Varying a minibinder against magnesium-dependent phosphatase 1

The target is magnesium-dependent phosphatase 1, an enzyme from a bilaterian animal. Its binding site consists mostly of loops, with a few helical residues, and a 90-residue minibinder meets it mainly through two helices.

Target sequence: MCQTNRKPKIIIFDLDYTLWPFWVDTNVTPPFKKKGSNVVDFDGQTIRYYKEVPEVLKHLSEEGYELGVASRTSEIQGAKQLLNLFNWEKYFKYKEIYPGSKLTHFSKIQAASGVDYKNMIFFDDEQRNIADVGRLGVTCIFVQSGVTVALVENALKNF

Starting binder: VPLSRRERKRLSAELVPELVGVAEDLVGRAERIGRIPDPERRQELHNDHRRFFGGAYPDLVVLVRRTGDPESARALDALKRALERSFPIQ

The site includes the target's basic Arg72 and Arg128, a stretch from Tyr98 to Thr104, and loops bearing Trp23, Asp25, Thr26 and Asp43. Both chains have an Asp25, so take care to keep the two apart. All structures and binding effects described here come from computational prediction, not from laboratory measurement. Each round makes substitutions in the template, the best design so far, which is initially the starting binder.

1. G21D/R29A probably impairs binding severely, according to the model, which cannot place the variant reliably. In the template's first helix, Gly21 hydrogen-bonds through its backbone to target Arg72, while Arg29 pairs with target Asp25 and bonds to target Ser74. Since both change together, neither substitution can take the blame alone.

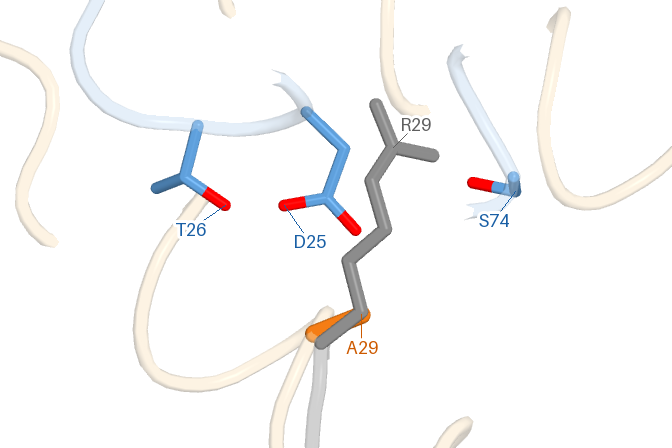
R29A beside target Asp25, Thr26 and Ser74, with the old side chain in gray, the new one in orange and target residues in blue. Each close-up shows one of several predicted models, with close polar atoms joined by dashes; the text counts only contacts that most of the models share.

2. With E24D, the predicted interface is likely worse than the template's. Binder Glu24, on the first helix, forms salt bridges with target Arg72 and Arg128. Aspartate keeps the charge but is one carbon shorter, so it may fail to reach both, although the variant's own contacts are uncertain.

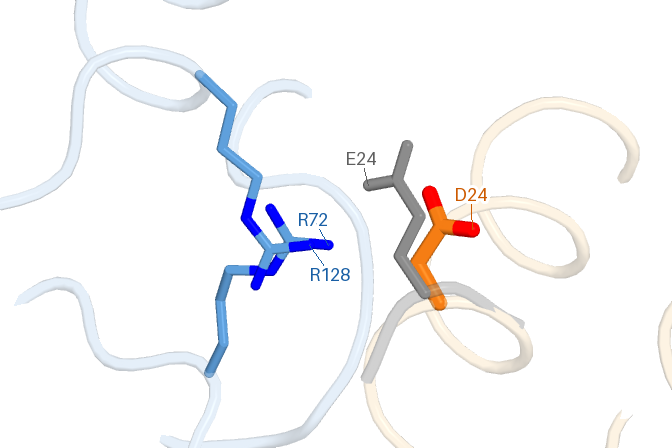
E24D beside target Arg72 and Arg128.

3. The V22L variant is predicted to bind the target worse. Binder Val22, on the first helix, only grazes target Gly100, and the variant has no dependable placement. Leucine may be too long here, but so light a contact does not explain the loss.

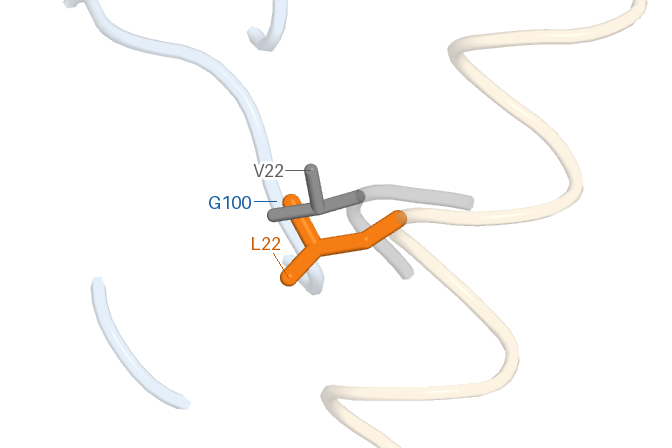
V22L near target Gly100.

4. R32N probably weakens binding in the model. Arg32, late in the binder's first helix, lies against target Trp23, pairs with target Asp25 and hydrogen-bonds to target Thr26. The variant's position is unresolved, but a short, neutral asparagine seems unlikely to do all these jobs.

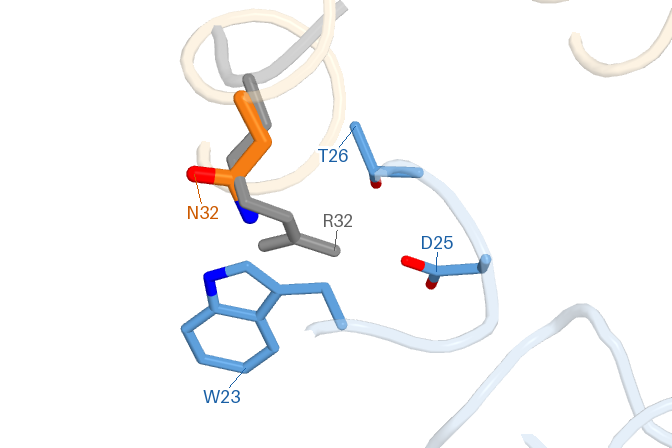
R32N laid onto the template's pose, with target Trp23, Asp25 and Thr26.

5. For G21A, the computed interface is likely poorer than that of the template, and no clear binding arrangement emerges. Alanine adds only a methyl group where the binder's backbone bonds to target Arg72. It usually suits a helix better than glycine does, so the loss suggests a lack of room against the target.

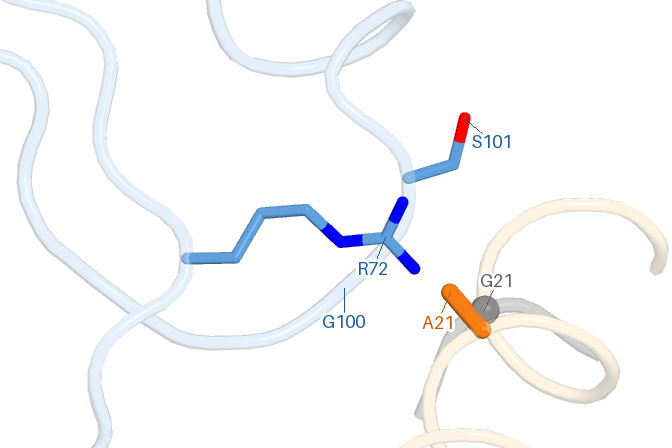
G21A laid onto the template's pose, with target Arg72, Gly100 and Ser101.

6. The R29D/R32L variant is expected to bind far worse. Both binder arginines that pair with target Asp25 disappear, and one becomes an acid. Lost attraction and added repulsion could each contribute, but there is no trustworthy structure to show how.

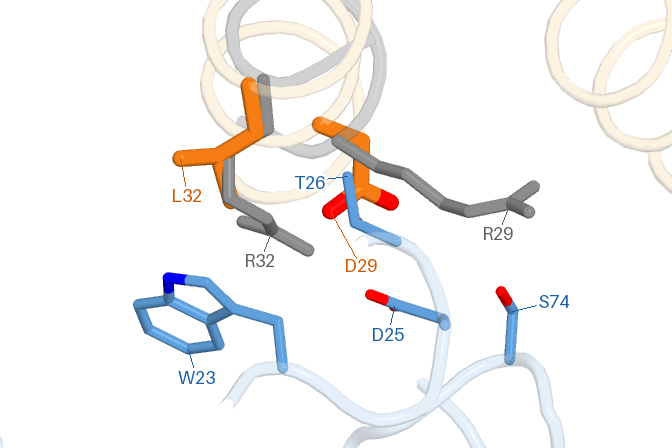
R29D/R32L laid onto the template's pose, with target Trp23, Asp25, Thr26 and Ser74.

7. G21F/R29L probably causes a large drop in modelled binding, and leaves the binder's placement in doubt. Phenylalanine puts a ring at binder position 21, where even alanine is disfavored, while leucine at 29 cannot form a salt bridge with target Asp25. Crowding at 21 is plausible, though this pair does not isolate it.

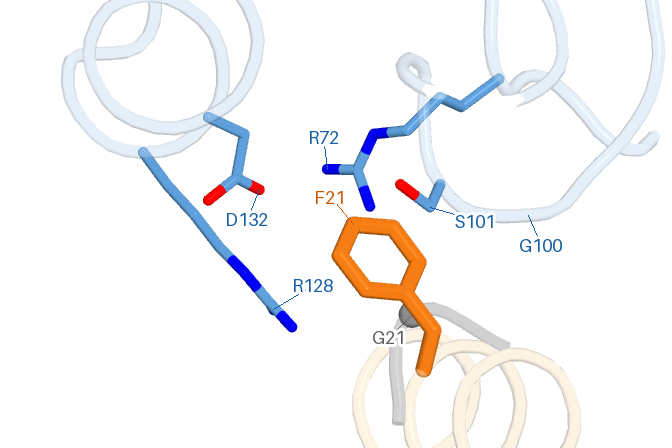
G21F among target Arg72, Gly100, Ser101 and Arg128.

8. With D25W, the predicted interface is likely far worse than the template's. The binder's Asp25, on the first helix, forms salt bridges with target Arg72 and Arg128 and hydrogen-bonds to the backbone of target Gly100. Tryptophan removes the charge and adds bulk, presumably breaking this network, and the model finds no convincing alternative fit.

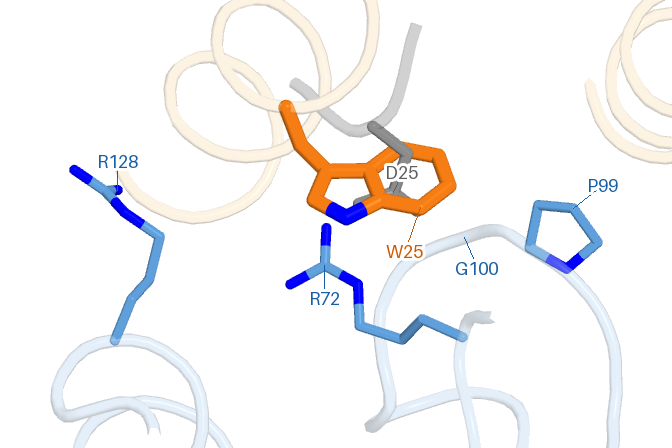
D25W among target Arg72, Pro99, Gly100 and Arg128.

9. The E44R variant is predicted to bind far better. Glu44, on the binder's second helix, has no lasting contact with the target, whereas arginine forms a salt bridge with target Asp43. A charge reversal does two things at once, so the gain could come from the new pairing or from removing an acid near another acid. This variant becomes the template.

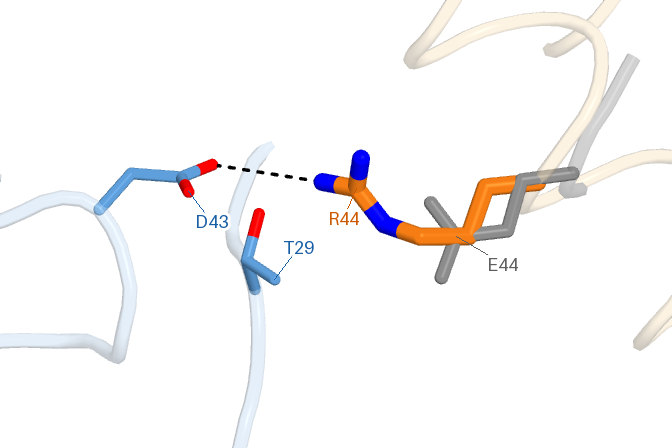
E44R beside target Thr29 and Asp43.

10. E18Q/F53Y probably improves binding greatly, as modelled. On the binder's first helix, Glu18 hydrogen-bonds to target Thr104, while the neutral Gln18 only brushes target Gly100, Ser101 and Thr104. On the second helix, Phe53 makes no consistent contact, but Tyr53 rests against target Ser74 and Pro99. The added packing, the lost charge or both may help. Both substitutions join the template.

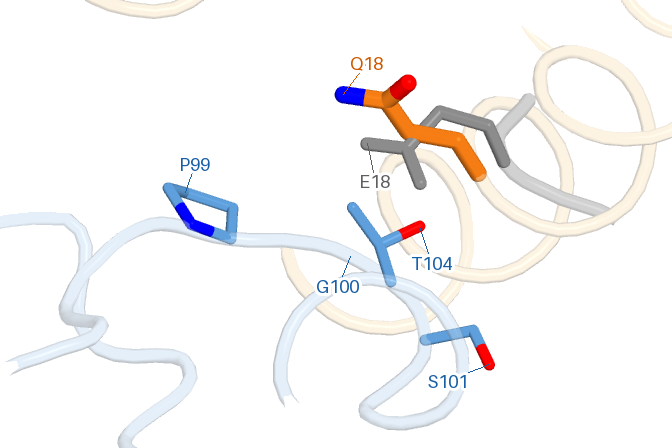
E18Q near target Pro99, Gly100, Ser101 and Thr104.

11. For R32Y/L45V, the computed interface is likely much poorer than the template's, with no reliable arrangement of the chains. Tyrosine cannot reproduce binder Arg32's salt bridge to target Asp25. On the binder's second helix, valine may fall short of target Thr26, which Leu45 touches. Either loss could matter.

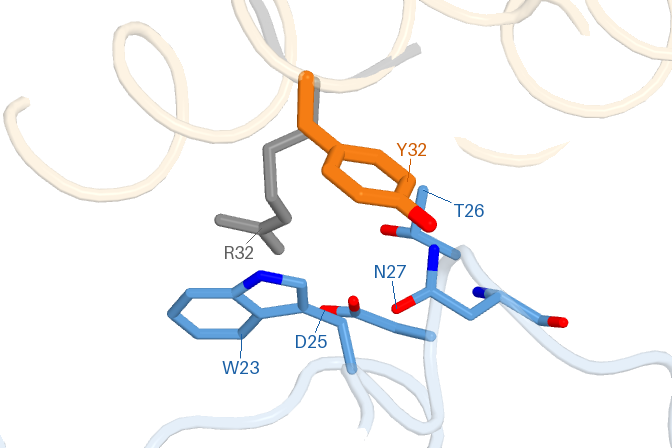
R32Y laid onto the template's pose, with target Trp23, Asp25, Thr26 and Asn27.

12. The V22T/R32K variant is expected to bind far worse, and its contacts cannot be assigned. Threonine adds a hydroxyl where binder Val22 skims target Pro99 and Gly100. Lysine keeps the charge of binder Arg32 but lacks the flat guanidinium group, which may be what lets one residue engage target Trp23, Asp25 and Thr26 together. The two effects cannot be separated here.

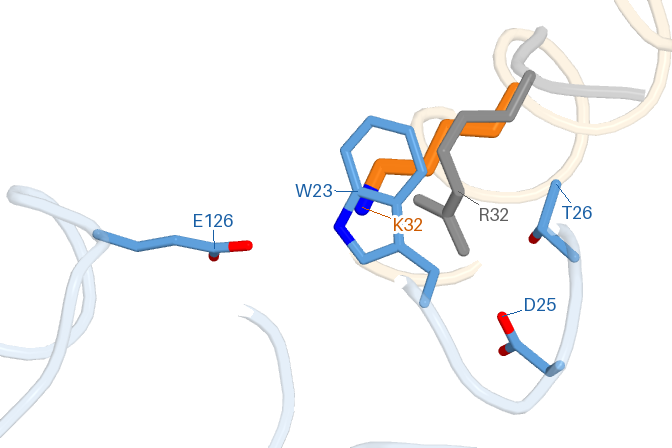
R32K beside target Trp23, Asp25, Thr26 and Glu126.

13. R29A alone probably improves binding in the model. Alanine gives up binder Arg29's salt bridge and hydrogen bond to target Asp25, keeping only faint contact with that loop. Elsewhere, binder Asp25 now settles against target Pro99, binder Ile33 against target Thr26, and binder His49 against target Asp25. The smaller side chain seems to let the helices seat more closely. This also points to G21D as the problem in round 1, although the template there differs. R29A is carried forward.

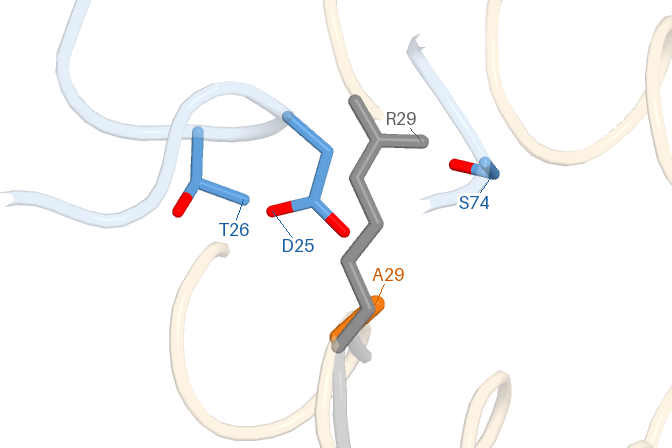
R29A near target Asp25, Thr26 and Ser74.

14. With P17K/H49S, the predicted interface is likely far worse than the template's. At position 17 in the binder's first helix, lysine grazes target Ser101 and Leu103 as proline does. In the second helix, serine loses His49's packing against target Asp25. The binder also shifts: its Gln18 stops packing against target Gly100, and its Arg41 and Arg44 lose their salt bridges to target Asp43. Either substitution might set off this movement.

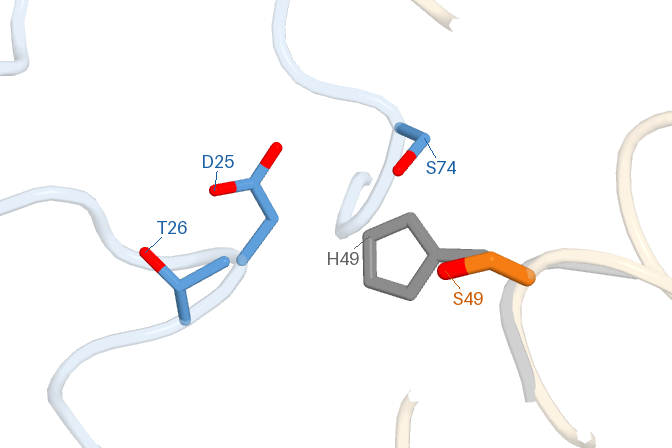
H49S near target Asp25, Thr26 and Ser74.

15. The R44M variant is predicted to bind about as well as the template. Methionine loses the salt bridge to target Asp43 and makes no stable contact in its place. That this costs so little suggests the gain in round 9 comes mostly from removing the glutamate. The template keeps Arg44.

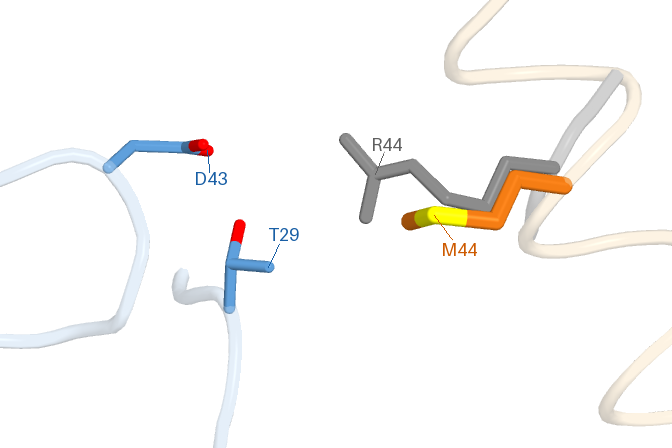
R44M beside target Thr29 and Asp43.

16. R32N, now on the current template, probably impairs modelled binding. Binder Asn32 still touches target Trp23 but loses the arginine's bonds to target Asp25 and Thr26, and binder Arg41 no longer pairs with target Asp43. A new hydrogen bond from binder His49 to target Ser74 apparently does not compensate, so Arg32 stays.

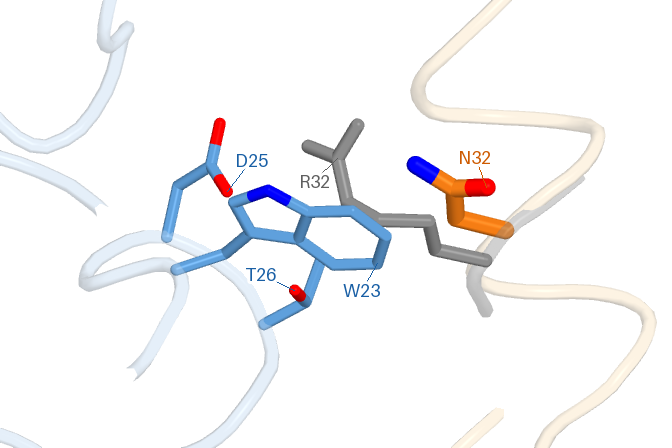
R32N beside target Trp23, Asp25 and Thr26.

17. For Q18S/G21L, the computed interface is likely worse than the template's. In this template, Gln18 hydrogen-bonds to target Thr104 and the backbone of target Pro99 and Ser101; of these bonds, serine keeps only the one to Ser101. Binder Leu21 presses against target Arg72, Gly100, Ser101 and Arg128, but binder Glu24 loses its salt bridge to target Arg72, and binder Asp25 its packing against target Arg72 and Pro99. Leucine may gain contacts at its neighbors' expense, though serine could share the blame.

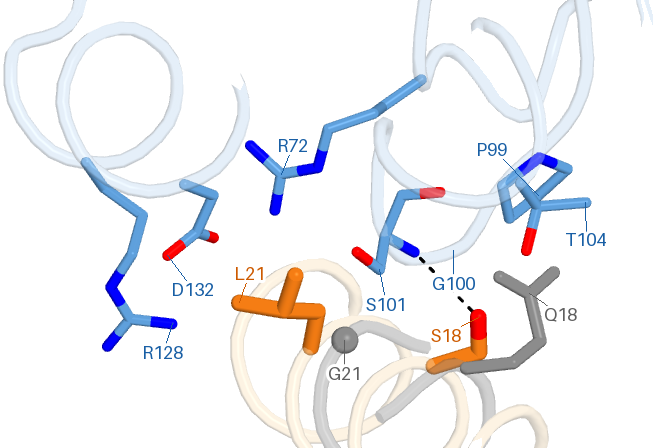
Q18S/G21L among target Arg72, Pro99, Gly100, Ser101, Thr104 and Arg128.

18. The R44Q variant is expected to bind about as well as the template. Glutamine has no persistent target contact. Binder Arg41 also gives up its bonds to target Asp43 and the backbone of target Thr26, while gaining packing against target Thr29. As with methionine, pairing with target Asp43 appears dispensable. The template is unchanged.

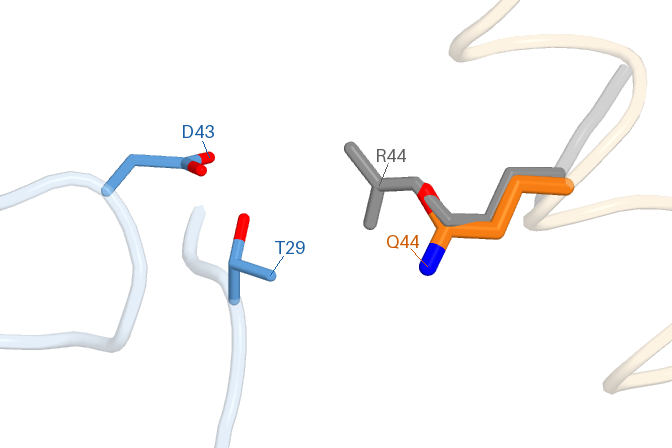
R44Q beside target Thr29 and Asp43.

The best design overall is the round 13 variant, E18Q/R29A/E44R/F53Y. Its interface is modelled with confidence, and it is predicted to bind far better than the starting binder.

Final binder: VPLSRRERKRLSAELVPQLVGVAEDLVGAAERIGRIPDPERRQRLHNDHRRFYGGAYPDLVVLVRRTGDPESARALDALKRALERSFPIQ

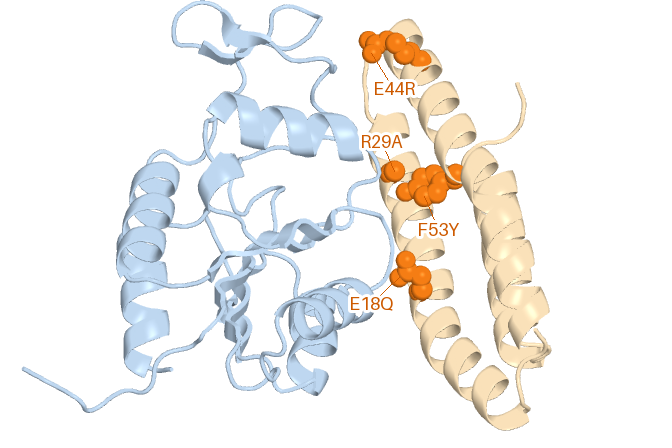
The whole final complex, with the target in pale blue, the binder in pale orange and side chains that differ from the start as orange spheres.

Against this target, the predictions favor a first helix that matches the local charges and leaves room for a close approach. Binder Glu24 and Asp25 supply acids for target Arg72 and Arg128, while binder Arg32 serves target Trp23, Asp25 and Thr26. Around them, the preferred binder residues are compact: glycine at 21, valine at 22 and alanine at 29. Binder Gln18 and Tyr53, favored as a pair, provide hydrogen bonds and aromatic packing around target Pro99. On the second helix, Leu45, His49 and Phe52 add packing and Arg41 adds polar contacts, though none is varied alone.

At binder position 44, the predictions favor avoiding glutamate near target Asp43, with arginine, methionine and glutamine serving about equally. They also argue against adding bulk at binder positions 21 and 22, shortening Glu24, replacing the binder's Asp25 with a large aromatic residue, or giving up its Arg32.